Engineer: The target is a bacterial 3-dehydroquinate dehydratase: MITKLKVMQDSFKLLVTYRTKLQGGYGQFTNDSYLNLISDLANINGIDMIDIEWQADIDIEKHQRIITHLQQYNKEVVISHHNFESTPPLDELQFIFFKMQKFNPEYVKLAVMPHNKNDVLNLLQAMSTFSDTMDCKVVGISMSKTWTNK
The starting minibinder is: MDLRVERSPDGREATIRFRIETLNVRRDGDDLKYDRDVADRIRNRVRALADELGIPSGALIIVELEDR

Co-folded model of the target and the binder:
């Protein structure tokens, strides 16, 4: 049993994402077609984690049903949001993290575009506050052309 | 093959992007059609690439499906 547990801890974890065009990817499925795709990924054995996009105008009950469905199939859920134009103020960053956390995912991910150093510090502060108060894991990305090319 | 690999600075994460067609996954109107062993194909391809690139055990590998 101990050897079996160590081997499982050493295996790769596969996170599958389908990044829609609305949040900076090439994925053409949007709305219900996107949600149907994400829900269907639960049926694929061998996938460990599944990303689902969040935005302020989603159908909360449908989103929650899909996330719960994924978790019932033993998938860890990453709920994610992307703002390629700017970094919201600190209180809005904290609000976005809070809204995503309410779905009880394993991870919350927020990627935002900085225009100055204060934008980076605000994201780090929101992440620190979230990490101190919530059990959900947090991923914050302050985007930069130089960051992605290094 | 249209594979793109990006590694984090600490080597703990890698993003591997596959075109949907490469995984025998196809679009039928608004529906995505795929066969039942697609995850095995993904894992086999990822394992082979991870071994070649020396990605450490326990690393998080991000597979992004692209619809092009």
């Amino acid at each position: 049993m101990i050897t079996k547990l160590k081997v499982m801890q050493d295996s790769f974890k596969l996170l599958v994402t389908y990044r829609t065009k609305l949040q900076g990817g090439y994925g053409q499925f949007t709305n219900d077609s996107y949600l149907n795709l994400i829900s269907d990924l639960a049926n694929i054995n061998g996938i460990d984690m599944i990303d689902i996009e969040w935005q302020a105008d989603i159908d909360i009950e449908k989103h929650q049903r899909i996330i719960t469905h994924l978790q019932q199939y033993n998938k860890e859920v990453v709920i994610s949001h992307h703002n390629f134009e700017s970094t919201p103020p600190l209180d809005e960053l904290q609000f976005i993290f809070f809204k995503m956390q309410k779905f009880n995912p394993e991870y919350v991910k927020l990627a935002v575009m900085p225009h100055n150093k204060n934008d980076v510090l605000n994201l780090l502060q929101a992440m620190s506050t979230f990490s101190d108060t919530m059990d959900c894991k947090v991923v914050g990305i302050s985007m930069s052309k130089t960051w992605t090319n290094k | 093959m249209d594979l793109r690999v990006e590694r984090s600075p600490d080597g703990r994460e890698a993003t591997i992007r596959f075109r949907i067609e490469t995984l025998n996954v196809r679009r039928d109107g608004d529906d995505l059609k795929y066969d039942r062993d697609v995850a095995d194909r993904i894992r086999n391809r990822v394992r082979a690439l991870a071994d070649e690139l020396g990605i450490p055990s326990g690393a998080l590998i991000i597979v992004e499906l692209e619809d092009r």
Where do they meet?

Analyst: The binder's fourth strand pairs with the target strand from Lys13 to Thr17. Its helix lies against target Phe12, Leu14 and Ile44, while its middle strands and loops reach target Phe29 through Asp40. All structures and binding effects here are model predictions, not experimental findings.

Engineer: Do L3V and R26P disrupt association?

Analyst: Yes, association is predicted to suffer. Neither binder loop residue Leu3 nor strand residue Arg26 had a steady target contact, and the mutant cannot be placed reliably. Proline may disturb the strand, though the mutations aren't separated.

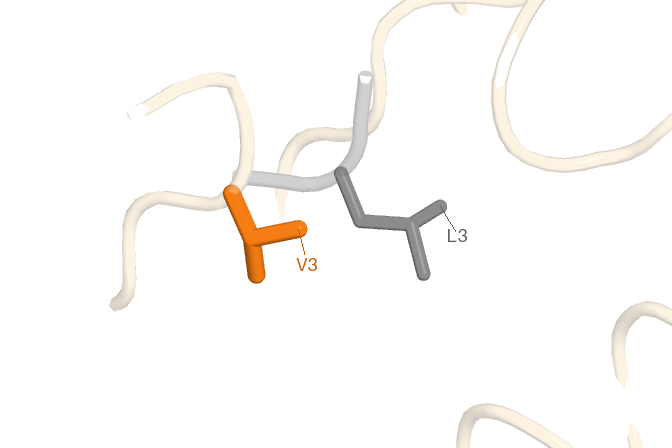
L3V, with no target residue near enough to draw; close-ups show old side chains gray, new ones orange and target residues blue. These views use one predicted model apiece and draw its polar contacts as dashes; the text goes by what most predictions agree on, which may be fewer bonds.

Engineer: Does D31E bind more tightly or more loosely?

Analyst: More tightly, by prediction, so it becomes the working design. Both acids only graze target Phe29 from the third strand, leaving the gain unexplained.

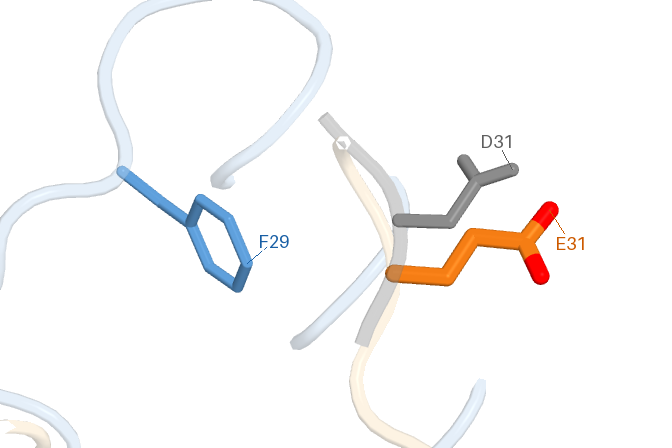
D31E beside target Phe29.

Engineer: What is expected of L60K with E66D?

Analyst: Probably much weaker binding. On the pairing strand, binder Leu60 rested against target Lys13, and Glu66 brushed target Tyr26. The mutant has no dependable placement. Putting lysine beside lysine may cause repulsion, but either mutation could be responsible.

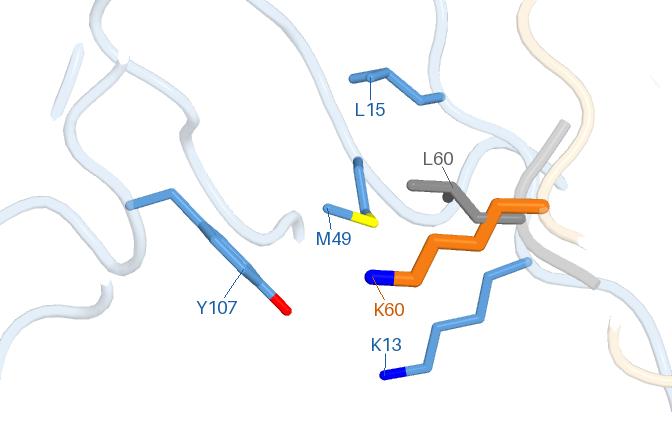
L60K with target Lys13, Leu15, Met49 and Tyr107.

Engineer: Would you keep T22D with Y34F?

Analyst: Keep them; predicted binding improves. Both sit in loops, with position 22 off the interface. Binder Tyr34 hydrogen-bonded to the target's Asp40 backbone and touched Ile44. Phenylalanine gives up that bond but nestles against target Leu37, Leu41 and Ile44. Losing the hydroxyl plausibly suits this greasy patch, though T22D may contribute.

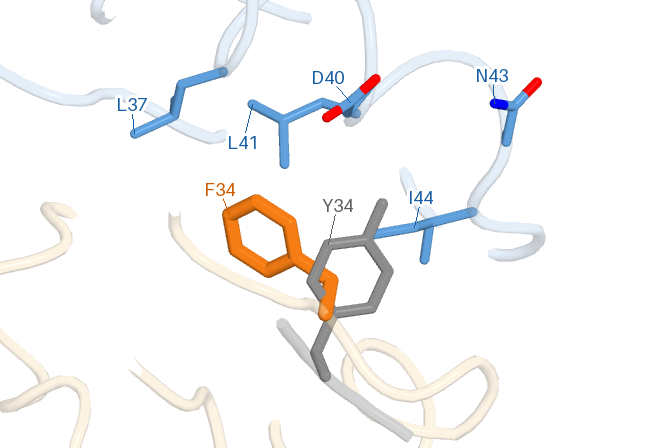
Y34F among target Leu37, Asp40, Leu41, Asn43 and Ile44.

Engineer: Does N24M disrupt association?

Analyst: Yes, severely in the prediction. Neither side chain at this loop position holds the target, yet binder Arg27 loses target Phe29 and binder Leu32 loses target Leu37. Despite new contacts elsewhere, I suspect a harmful shift in the binder.

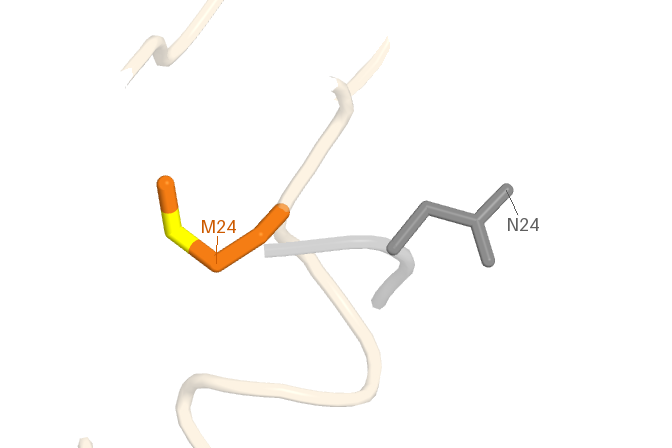
N24M, with no target residue near enough to draw.

Engineer: Is N24M with E31N tighter or looser than the working design?

Analyst: Looser, as modelled. Binder Asn31 hydrogen-bonds to target Asn36, where glutamate only grazed target Phe29, but binder Arg27 again loses Phe29. The drop is smaller than with N24M alone, suggesting E31N compensates partly.

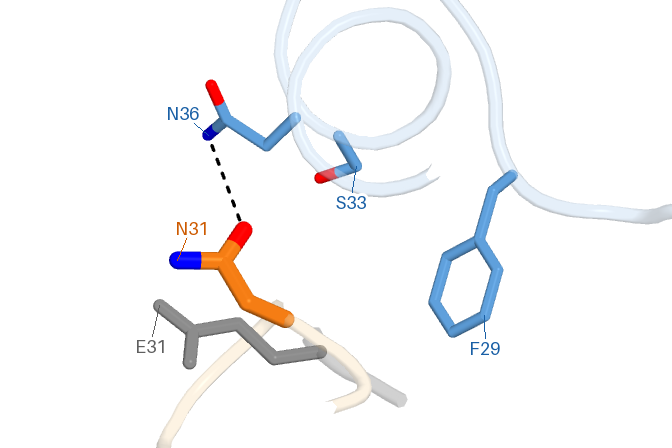
E31N near target Phe29, Ser33 and Asn36.

Engineer: What should R36S with L65F do?

Analyst: Probably diminish binding greatly. The binder loop loses Arg36's faint touch on target Ile44. On the pairing strand, Phe65 retains leucine's contact with target Val16 and backbone bonding to Thr17. These contacts don't explain so large a drop.

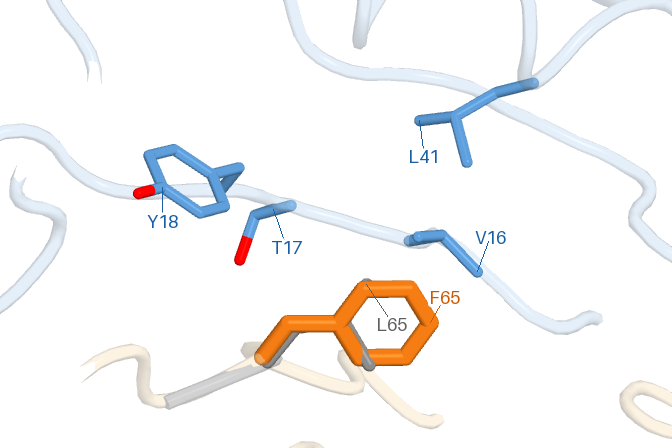
L65F with target Val16, Thr17, Tyr18 and Leu41.

Engineer: Keep or drop A39M?

Analyst: Drop it; computed binding suffers. In the binder helix, Ala39 sat against target Gly46. Methionine reaches target Ile44 and Ile47 instead, while binder Val38 and Ile42 lose their hold on target Ile44 and Leu14. The extra bulk may prop the helix away.

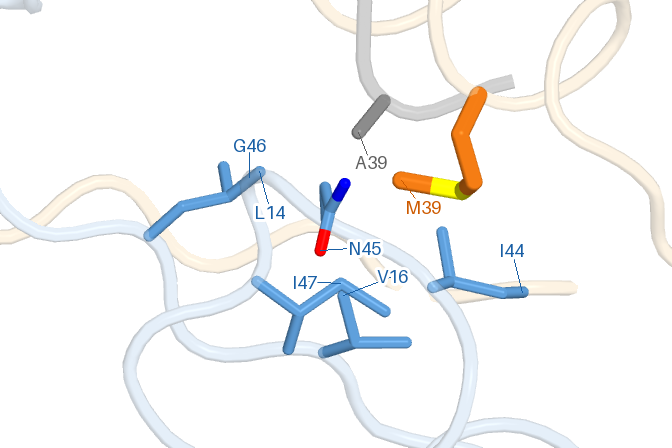
A39M near target Ile44, Asn45, Gly46 and Ile47.

Engineer: Do G29V and R47Q disrupt association?

Analyst: Yes, a large loss is predicted. Loop position 29 skims target Phe29 either way. Binder helix residue Arg47 formed a salt bridge with target Asp10, whereas neutral glutamine just leans on target Phe12. The lost charge is a plausible cause, though replacing glycine could also strain the loop.

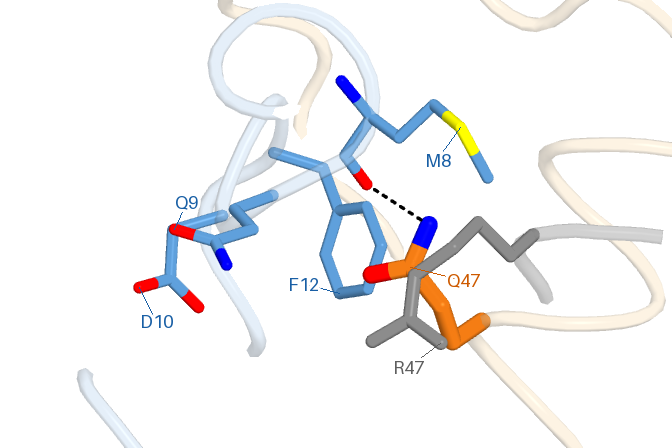
R47Q with target Met8, Gln9, Asp10 and Phe12.

Engineer: Is R43Q tighter or looser?

Analyst: Far looser, by prediction. From the helix, binder Arg43 lay against target Phe12 and Leu14, hydrogen-bonded to the Gly46 backbone and formed a salt bridge with Asp48. Glutamine scarcely reaches target Leu14 and Gly46. This lone mutation suggests arginine's length and charge anchor the helix.

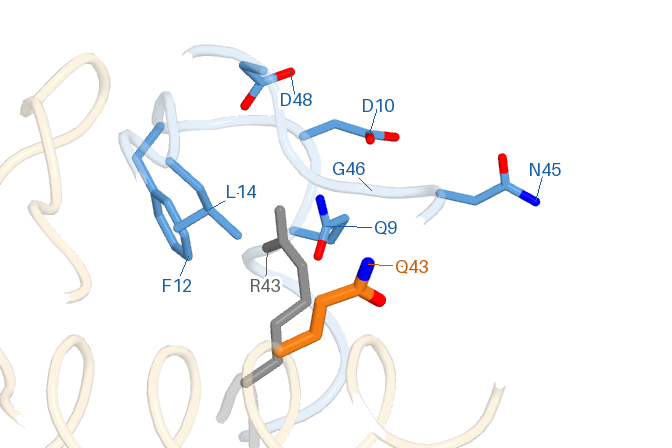
R43Q with target Asp10, Phe12, Leu14, Gly46 and Asp48.

Engineer: What is the expected outcome of I61W with V63F?

Analyst: Probably sharply diminished binding. Binder Ile61 and Val63 both touched target Leu14 and paired their backbones with the target strand. With the aromatics, no convincing complex emerges. Branched side chains favor strands, and larger rings may not fit here.

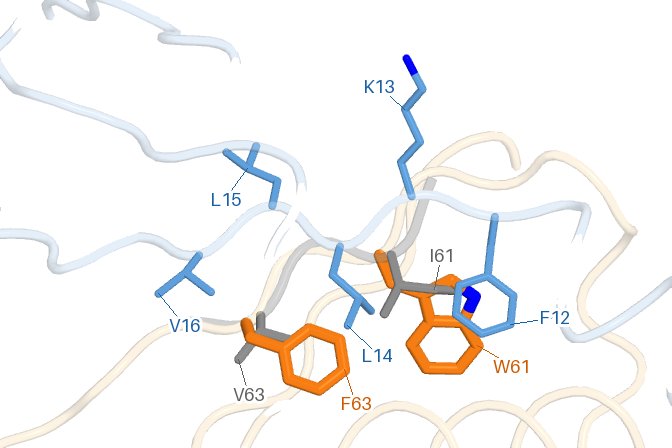
I61W and V63F along target Phe12 through Val16.

Engineer: Would you keep V25M with E31N?

Analyst: Keep them; modelled binding improves. Loop position 25 has no steady target contact before or after. Binder Asn31 adds a light touch on target Asn36 to the one on Phe29, and binder Phe34 gains target Asp40. Shedding negative charge near that aspartate may help, though D31E's gain kept the charge and V25M may contribute.

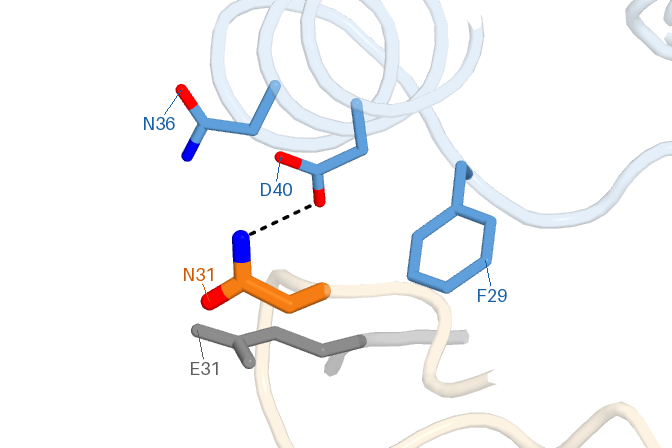
E31N near target Phe29, Asn36 and Asp40.

Engineer: Do E21K and L49V disrupt association?

Analyst: No, association is predicted to improve, and both carry forward. Neither the loop nor the helix position contacts the target steadily, old or new. Binder Leu32 gains a backbone hydrogen bond to target Asp40, and binder Arg43 bonds to the target's Phe12 backbone, so the effect looks indirect.

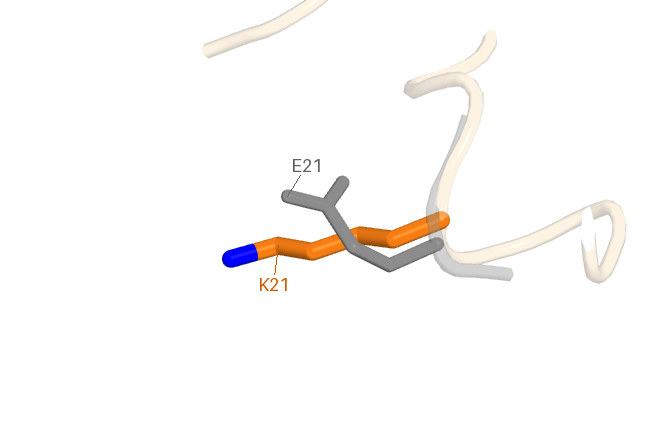
E21K, with no target residue near enough to draw.

Engineer: Is D35T with A39M tighter or looser?

Analyst: Much looser, as computed. Loop position 35 stays off the target. Methionine again trades target Gly46 for Ile44, and binder Asn31 and Leu32 lose their hydrogen bonds to target Asp40. That fits crowding at position 39, with D35T's share unknown.

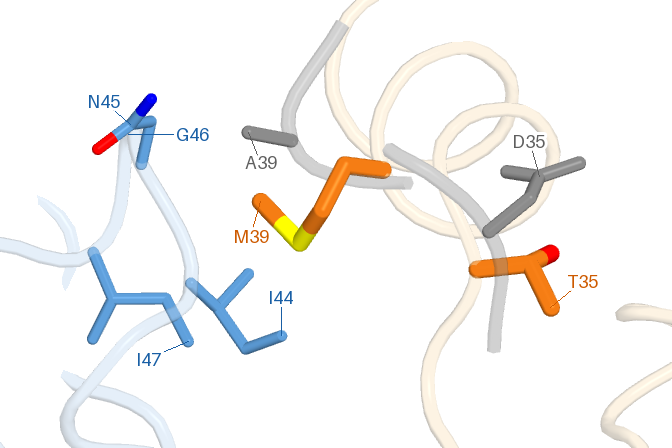
A39M and D35T, with target Ile44 through Ile47.

Engineer: What is expected of R36D with E66L?

Analyst: Probably improved binding, making this the working design. Loop position 36 has no steady contact either way. On the pairing strand, binder Leu66 rests on target Tyr26 as glutamate did, and a nonpolar side chain may suit that ring better. Binder Met25 also gains target Ile44, but neither mutation can be credited alone.

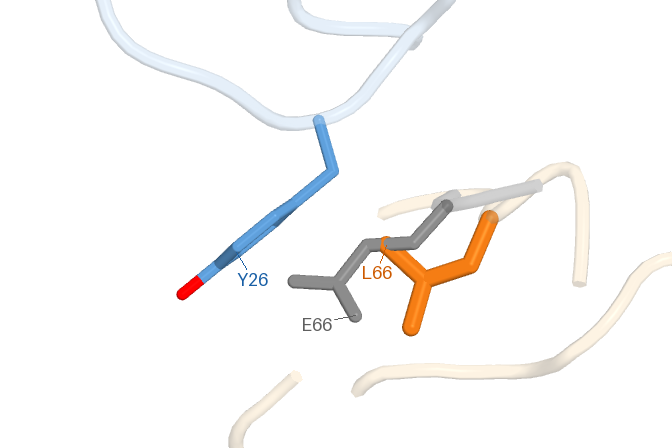
E66L beside target Tyr26.

Engineer: Keep or drop F34Q with L60W?

Analyst: Drop them; predicted binding suffers badly. Binder Gln34 keeps target Asn43 and Ile44 but loses Asp40. Binder position 60 leaves target Lys13 for Leu15, Met49, Val78, Tyr107 and Val139. That wider reach doesn't rescue the mutant; the lost phenyl ring or tryptophan's bulk could be responsible.

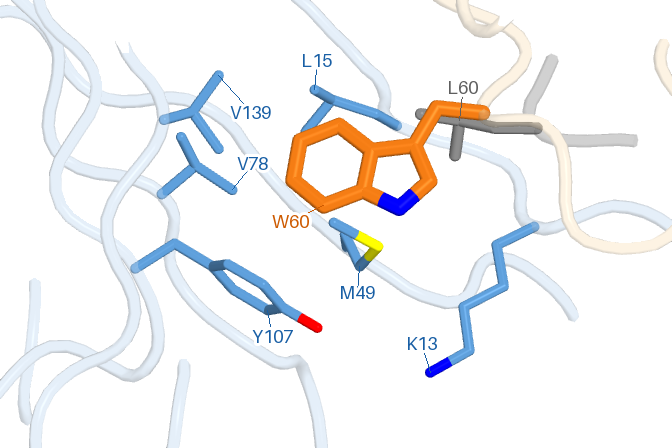
L60W among target Lys13, Leu15, Met49, Val78, Tyr107 and Val139.

Engineer: Do R43K and L65F disrupt association?

Analyst: Yes, in the prediction. Binder Arg43 had salt bridges to target Asp10 and Asp48 and hydrogen bonds to the Phe12 and Gly46 backbones; lysine merely touches Gly46. Binder Phe65 adds target Ile44 to Val16 and Leu41. Charge alone seems not to replace arginine's forked, hydrogen-bonding tip, though L65F may share the blame.

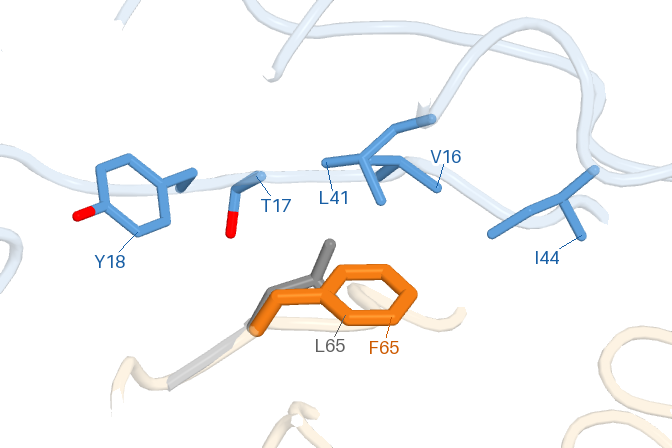
L65F with target Val16, Thr17, Tyr18, Leu41 and Ile44.

Engineer: Which design comes out best overall?

Analyst: The one carrying E21K, T22D, V25M, D31N, Y34F, R36D, L49V and E66L. It is predicted to bind far better than the start, with a confidently modelled interface: MDLRVERSPDGREATIRFRIKDLNMRRDGDNLKFDDDVADRIRNRVRAVADELGIPSGALIIVELLDR

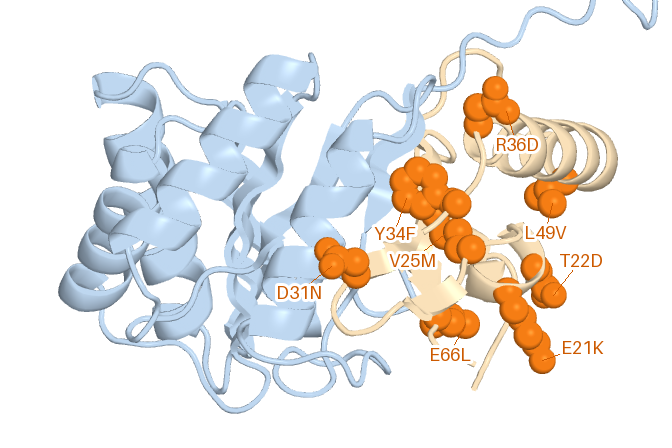
The final complex, target pale blue and binder pale orange, with side chains changed from the start as orange spheres.

Engineer: What does this target want from a binder?

Analyst: The predictions favor a strand paired with target Lys13 through Thr17, carrying moderately sized nonpolar side chains: binder Leu60, Ile61, Val63 and Leu65. In the helix, they favor Arg43 reaching target Asp10 and Asp48, and small Ala39 against target Gly46. With less certainty, since these changed in pairs, they favor binder Arg47 by target Asp10, Phe34 by target Ile44, Asn31 by target Asp40 and Leu66 on target Tyr26. They argue against methionine at binder positions 24 and 39, glutamine or lysine at 43, and, tentatively, aromatic bulk at 60, 61, 63 and 65.